The surface this binder covers is an exposed β-strand and its surroundings on Spt4, an archaeal transcription elongation factor. The binder is a 94-residue miniprotein. All structures and binding outcomes here come from computation, and none has been measured.

Target: MRRPLAPFKACRNCRRLVPTDSEKCPYCGSTDLSRDWTGMVLIISKDSEVAKKLNIEEEGRYALKIH

Starting binder: MDLVEFHKKLFEENPNLKPVKAYIFKDGTIAEIVKSGDKILLIVYDDDDDEEMEKIKELVKEEHEKLGLDIEEKDEEGEDVWKEIEKIYEELKQ

Structure prediction before any mutation:
């Protein structure tokens, strides 16, 4: 397992990456957090304030694979 | 879904996405910047499966060579890769 070097756990419910010391996902409330994940997509929006205010679920860190 | 399938589906389902630049780290980790208008994605490929990693590396290299895009080889490995990825992310947020 290579993941001890990354500072995140992956939420199996919403795919978000969260700090390793989290007890539950701050995005969806799930406690189903995995240390066994690979890959990451960081979604960055440079959009207008309207798109940012809508928070089109695109901003943030997401795991590619979760085990 | 393997990494090559993920990459292909991402571009098939989002035809306005264009690759911009890729980084290949000493430990084989790959980071790829892609854009579509106001949307920027930083995709990090790091899998224990060496065969998958070799396949996605070849795909990204061919893609960037065809388009004349930059590929930067980086010396970081292990924990330092994640620090460098965070630095790249902060630069993209500007």

The binder's third strand pairs with the target's Met40, Leu42 and Ile44, flanked by the binder's first and third helices. Each step mutates the baseline, the best design so far.

## Step 1: Ile40, Glu79, Lys93

What happens with leucine in place of the binder's Ile40, serine in place of Glu79 and arginine in place of Lys93?

Prediction: The combination is expected to hurt. Leu40 keeps its backbone hydrogen bond to the target's Ile44 but stops packing against Ile44 and Lys46. Arg93 leans on that isoleucine, apparently without compensating, and Ser79 makes no lasting contact. Isoleucine's β-branched shape may suit the strand better.

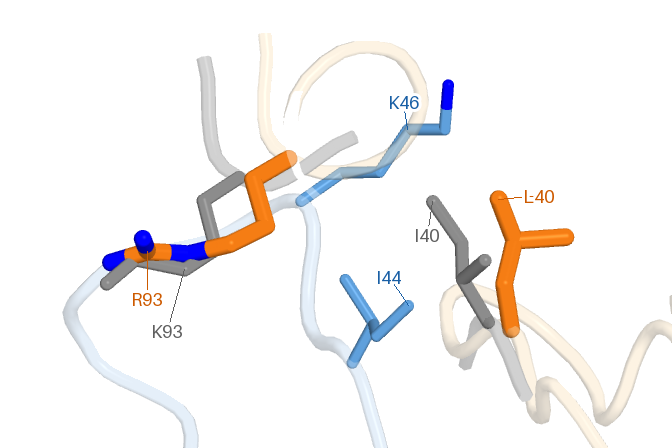
Leucine at 40 and arginine at 93 beside target Ile44 and Lys46, with old side chains gray, new ones orange and target residues blue. Dashes in these pictures mark polar contacts in a single prediction; the discussion ignores those that don't recur across predictions.

## Step 2: Glu79, Ile85, Leu92

Can the binder's third helix take lysine in place of Glu79, methionine in place of Ile85 and tryptophan in place of Leu92?

Prediction: This is expected to hurt badly, leaving no reliable binding arrangement. Glu79 and Ile85 only graze the target, whereas Leu92 rests on its Ile44. A bulky indole may not fit there, though the mutations cannot be separated.

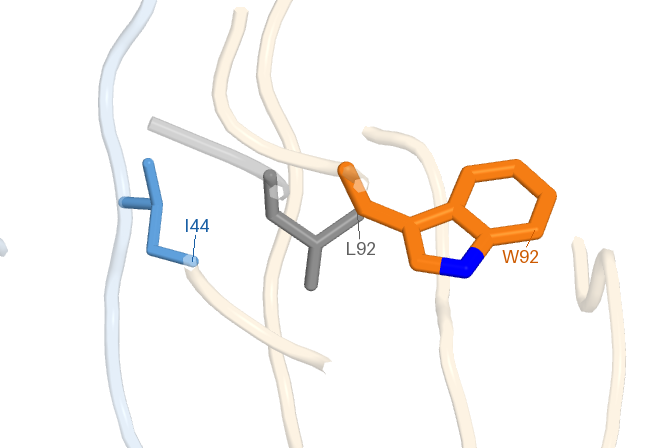
Tryptophan at 92 near target Ile44, with the variant laid onto the earlier design's pose.

## Step 3: Leu42, Asp48, Leu92

How does the binder fare with isoleucine in place of Leu42, lysine in place of Asp48 and aspartate in place of Leu92?

Prediction: Expect these to hurt severely; the complex cannot be modelled with confidence. In the baseline, binder Leu42 pairs with and packs against target Leu42. Reshaping it could matter, as could putting lysine near the target's Arg2 or a charge against its nonpolar Ile44.

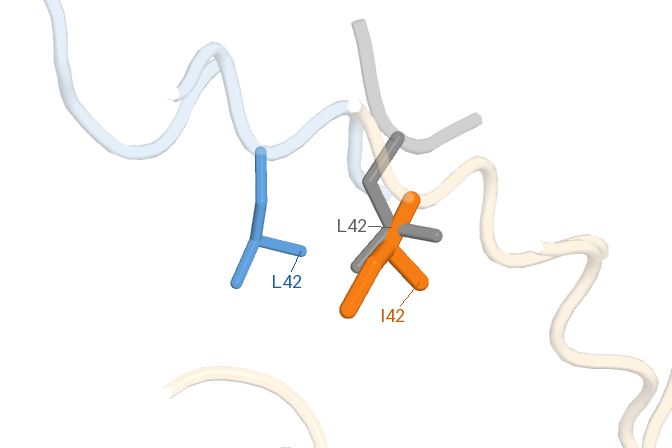
Isoleucine at binder position 42 beside target Leu42.

## Step 4: Met1, Phe25

What comes of glutamate in place of the binder's Met1 and tyrosine in place of Phe25?

Prediction: The pair is expected to make little difference, and the baseline stays. Glu1 forms a backbone hydrogen bond with the target's Lys65, which methionine only brushed, while binder Asp46 loses its bond to target Gly39. Position 25, in the first strand, has no steady contact with either ring.

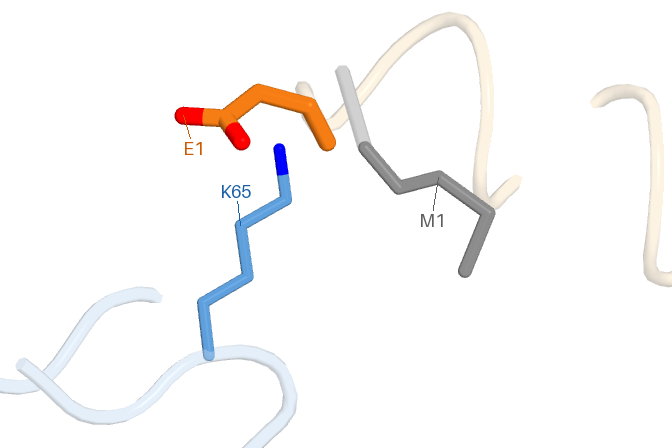
Glutamate at 1 near target Lys65.

## Step 5: Glu86

What does methionine in place of Glu86 do in the binder's third helix?

Prediction: It is expected to hurt. Glutamate forms a salt bridge with the target's Arg61, and uncharged methionine finds no steady partner. With nothing else mutated, the lost charge pair is the likely cause.

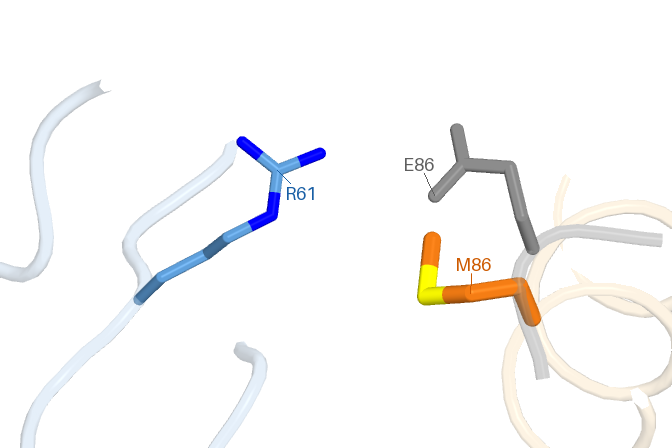
Methionine at 86 near target Arg61.

## Step 6: Val44, Asp46

Suppose the binder has glutamine in place of Val44 and tyrosine in place of Asp46. What follows?

Prediction: Together they are expected to hurt. Gln44 preserves the pairing and packing with target Met40. Tyr46, just past the strand, touches the target's Ala6 and Trp37 but gives up the salt bridge to Arg3. The binder shifts, and its Ile40, Leu41 and Tyr45 lose packing, so the ring's new contacts seem a poor trade.

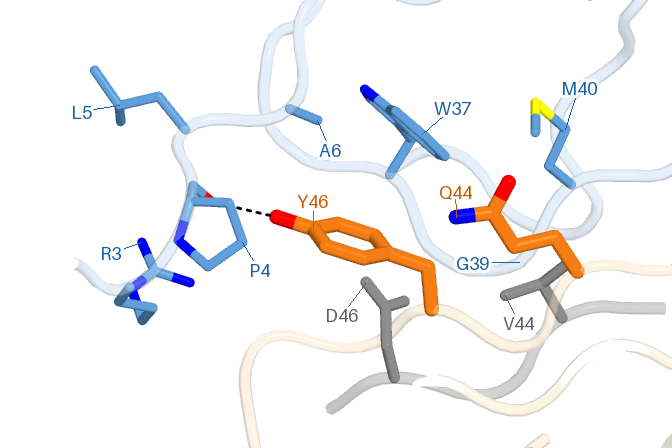
Tyrosine at 46 and glutamine at 44 among target residues including Arg3, Ala6, Trp37 and Met40.

## Step 7: Phe6, Asp46

What about alanine in place of the binder's Phe6, with valine in place of Asp46?

Prediction: These mutations are expected to hurt. Alanine, in the first helix, is too short to reach the target's Leu64 as phenylalanine does. Val46 packs against the target's Arg2, Trp37 and Gly39 but cannot form the salt bridge with Arg3. Either loss could be responsible.

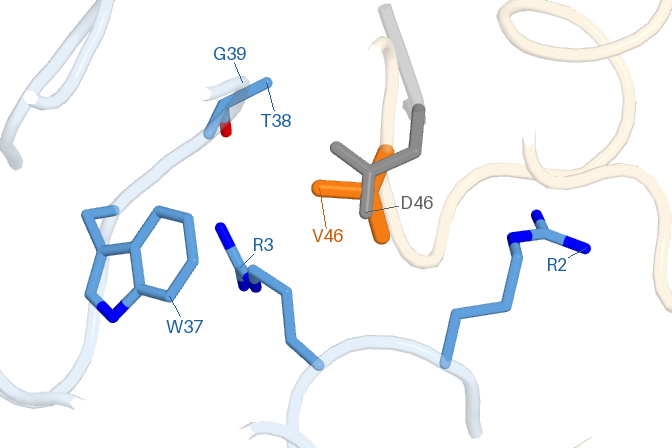
Valine at 46 near target Arg2, Arg3, Trp37 and Gly39.

## Step 8: Asp46

How does serine in place of the binder's Asp46 behave alone?

Prediction: The swap is expected to hurt. Ser46 holds the target's Gly39 through a backbone hydrogen bond, but the bridge to Arg3 disappears and packing along the strand rearranges. Since even a small polar replacement falls short, the negative charge probably matters.

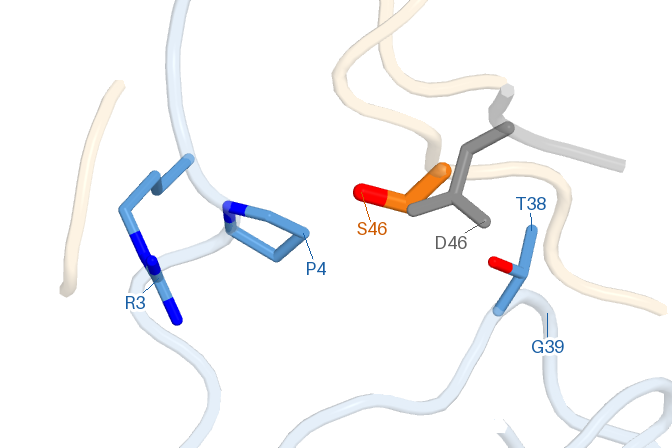
Serine at 46 near target Arg3 and Gly39.

## Step 9: Val44, Asp47, Gly78

Does the binder accommodate tryptophan in place of Val44, asparagine in place of Asp47 and tyrosine in place of Gly78?

Prediction: The set is expected to hurt greatly, and no dependable complex emerges. Tryptophan may crowd the target's Met40, where valine packs. Asparagine removes the charge that pairs with the target's Lys65, and tyrosine may strain a glycine-containing loop near its Leu5. No single culprit can be named.

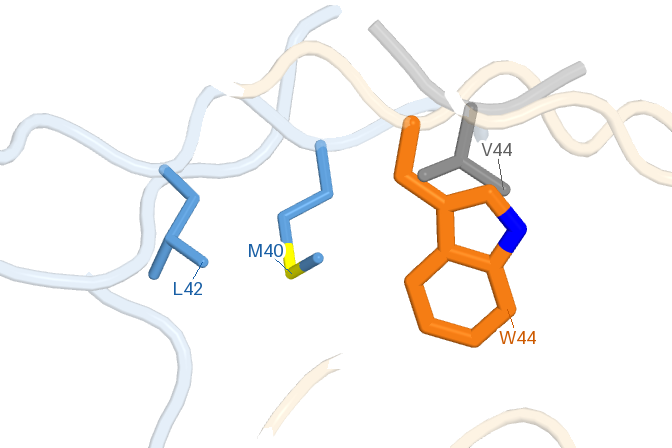
Tryptophan at 44 beside target Met40 and Leu42.

## Step 10: Glu79, Ile85

What results from lysine in place of the binder's Glu79 and glutamate in place of Ile85?

Prediction: This pair is expected to hurt. Lys79 has no stable partner, while Glu85 sets a charge against the target's nonpolar Leu42. Binder Glu86 and Tyr89 both let go of target Arg61, suggesting that the third helix sits less well.

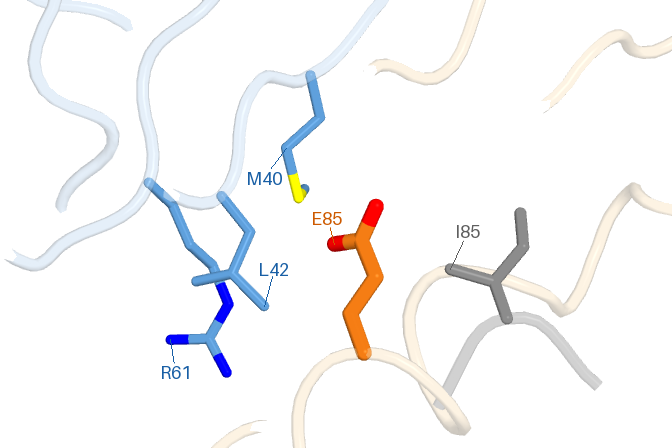
Glutamate at 85 near target Met40, Leu42 and Arg61, with the old binder laid onto the new pose.

## Step 11: Tyr45

What is the effect of isoleucine in place of Tyr45 in the binder's third strand?

Prediction: It is expected to hurt sharply, with no trustworthy placement on the target. Tyrosine packs against the target's Leu64. The shorter, branched isoleucine may miss that contact or support the binder's own fold less well.

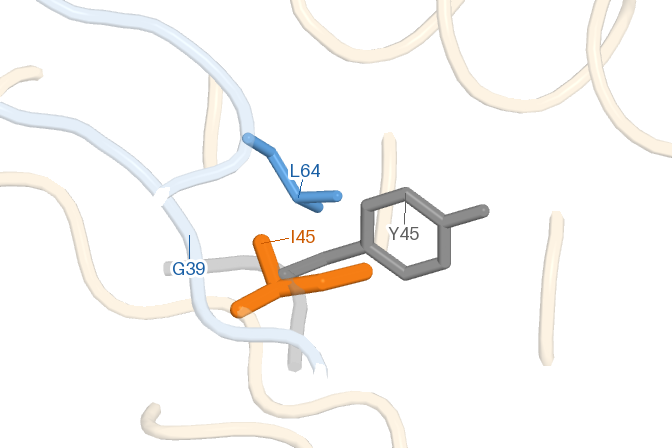
Isoleucine at 45 near target Gly39 and Leu64.

## Step 12: Asp46, Glu52, Leu92

Where do proline in place of Asp46, alanine in place of Glu52 and isoleucine in place of Leu92 leave the binder?

Prediction: They are expected to hurt. Pro46 touches the target's Trp37 and Gly39 but loses the Arg3 salt bridge and the Gly39 hydrogen bond. Ala52, in the second helix, drops the bridge to target Lys65, while Ile92 still meets target Ile44. The binder shifts, plausibly because polar anchors are gone.

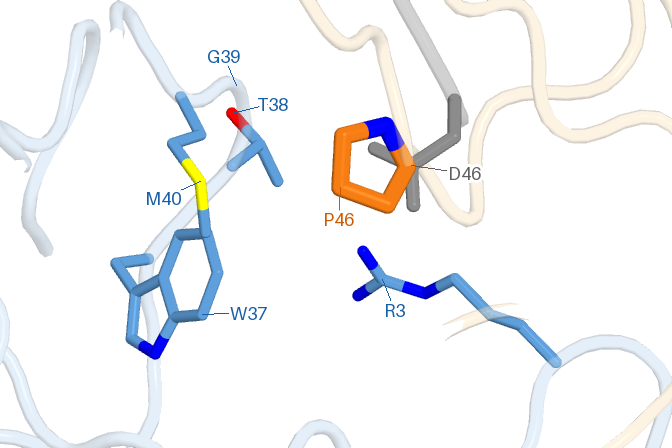
Proline at 46 near target Arg3, Trp37 and Gly39.

## Step 13: Met1, Ser36, Glu76

How does the binder respond to glutamate in place of Met1, aspartate in place of Ser36 and leucine in place of Glu76?

Prediction: The trio is expected to help, and becomes the baseline. Where serine had no steady contact, Asp36 reaches from the second strand to the target's Ser48 and hydrogen-bonds to the backbone of Glu49 and Val50. These begin a helix, whose free NH groups suit a carboxylate. The binder's first helix gains contacts too, although Ile40 loses its backbone bond to target Ile44. Glu1 repeats its step 4 contact and Leu76 makes none, so Asp36 is the likeliest contributor, though it is not tested alone.

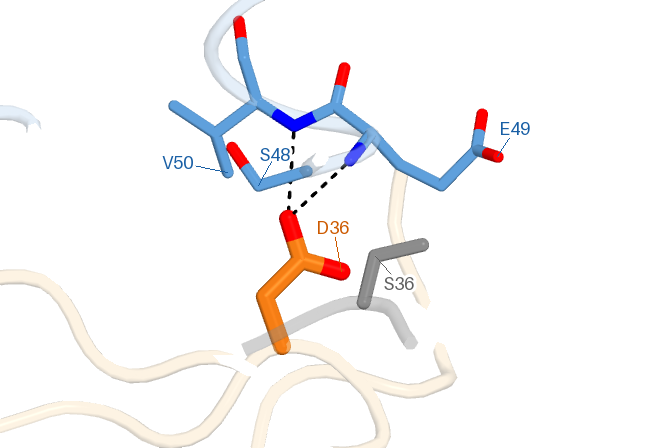
Aspartate at 36 beside target Ser48, Glu49 and Val50.

## Step 14: Thr29, Glu86

What if the binder carries glutamine in place of Thr29 and tyrosine in place of Glu86?

Prediction: That is expected to hurt heavily, leaving the binding mode uncertain. Thr29 has no regular target contact to lose. Tyrosine removes the salt bridge to target Arg61 and adds bulk, which makes it the more obvious suspect.

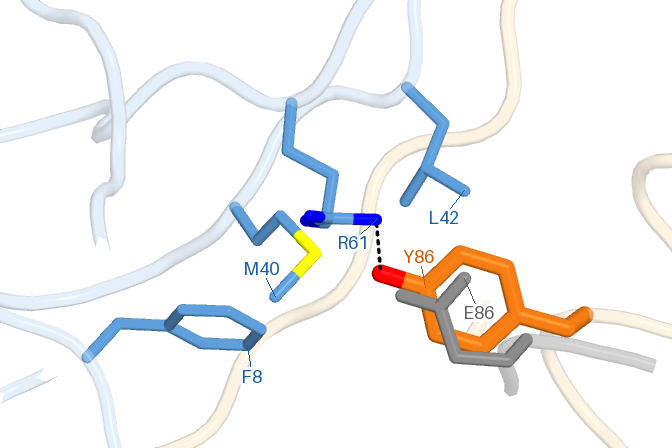
Tyrosine at 86 among target Phe8, Met40, Leu42 and Arg61.

## Step 15: Thr29

What does isoleucine in place of Thr29 do in the binder's second strand?

Prediction: This mutation is expected to help and is carried forward. Ile29 packs against the target's Arg3, and binder Asp27 and Asp47 gain backbone hydrogen bonds with that residue. Isoleucine keeps threonine's strand-friendly branching while adding nonpolar surface, which may steady the target's N-terminal tail.

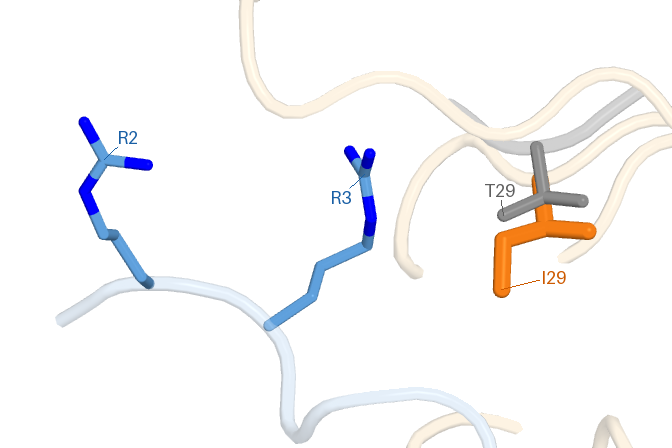
Isoleucine at 29 beside target Arg2 and Arg3.

## Step 16: Asp36, Glu86

What follows from serine in place of the binder's Asp36 and aspartate in place of Glu86?

Prediction: These are expected to hurt considerably. Ser36 abandons the target's Ser48, Glu49 and Val50. The shorter Asp86 still bridges to target Arg61, though binder Tyr89 slips off target Ile43. The contacts point mainly to the uncapped helix, without clearing Asp86.

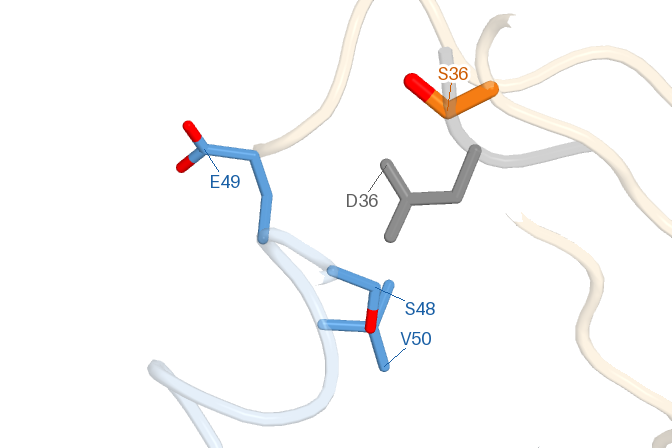
Serine at 36 near target Ser48, Glu49 and Val50.

## Step 17: Leu42, Val44, Glu86

How does the binder do with methionine in place of both Leu42 and Val44, and glutamine in place of Glu86?

Prediction: The changes are expected to hurt a great deal. The methionines maintain pairing and packing with the target's Leu42 and Met40. Gln86 reduces the salt bridge with target Arg61 to a hydrogen bond, and binder Tyr89 leaves that arginine. Flexible methionines may also cost something, but the contacts do not fully explain so large a drop.

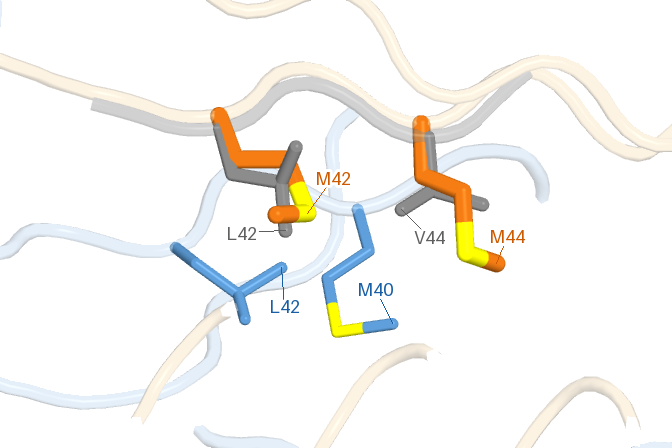
Methionines at binder positions 42 and 44 against target Leu42 and Met40.

## Step 18: Leu41

What does valine in place of Leu41 change in the binder's third strand?

Prediction: It is expected to be about neutral, so leucine stays. Valine keeps the contact with the target's Val50 and adds one with Ile43. Either nonpolar side chain seems adequate.

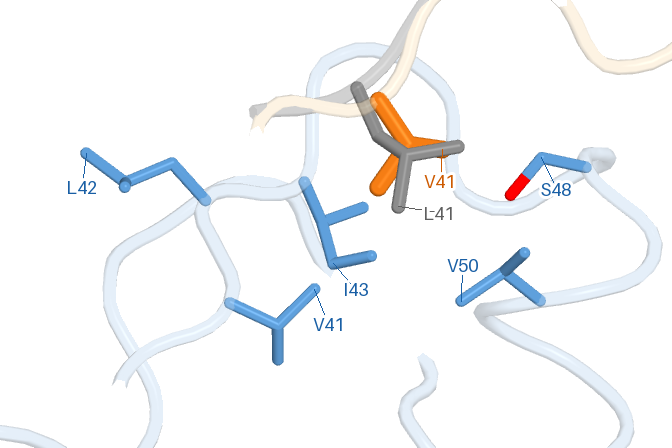
Valine at binder position 41 near target Val41, Ile43 and Val50.

## Step 19: Lys39, Glu54

What comes of aspartate in place of the binder's Lys39 and lysine in place of Glu54?

Prediction: The pair is expected to help, and both are kept. Lys39, opening the third strand, only packs against the target's Ser45 and Ser48. Asp39 hydrogen-bonds to Ser48 and the backbone of Glu49 and Val50, largely taking over from binder Asp36. Binder Phe6 also reaches target Leu54. Position 54 of the binder has no steady contact before or after, so better helix capping is the probable, though not isolated, explanation.

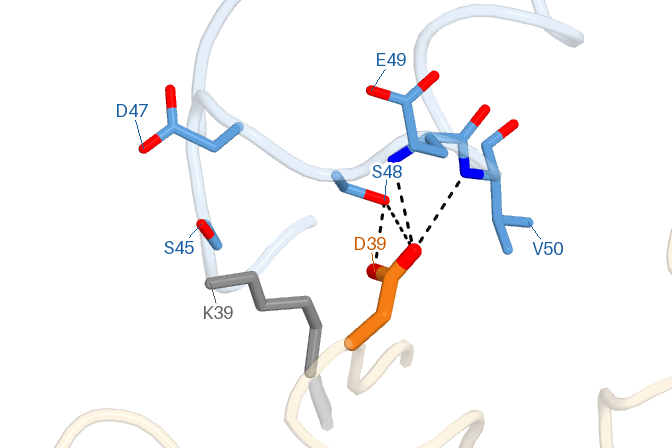
Aspartate at 39 beside target Ser48, Glu49 and Val50.

## What the target asks of a binder

The best design comes from step 19 and is predicted to bind far better than the start, with a confidently modelled interface. It carries the new residues Glu1, Ile29, Asp36, Asp39, Lys54 and Leu76.

Final binder: EDLVEFHKKLFEENPNLKPVKAYIFKDGIIAEIVKDGDDILLIVYDDDDDEEMKKIKELVKEEHEKLGLDIEEKDLEGEDVWKEIEKIYEELKQ

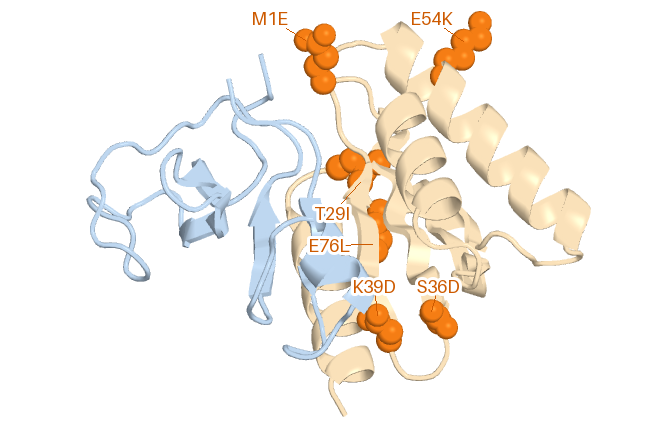
The whole final complex, with the target pale blue, the binder pale orange and side chains that differ from the start as orange spheres.

The predictions favor a strand paired with the target's Met40 and Leu42, using modest nonpolar side chains at binder positions 40, 41, 42 and 44, with tyrosine retained at 45. From the flanking helices, binder Phe6 covers target Leu54 and Leu64, Trp82 covers Met40, and Tyr89 and Leu92 cover Ile44.

Around this core they favor acidic side chains: binder Asp46 for the target's Arg2 and Arg3, Glu86 for Arg61, and an aspartate at 36 or 39 to cap the helix beginning at Glu49. Isoleucine is preferred at binder position 29, although its contact with Arg3 is not a steady feature of the final model.

They disfavor trading those salt bridges for extra packing and, less certainly because the mutations came in groups, putting tryptophan at 44 or 92 or an acid at 85 or 92, against the target's nonpolar strand.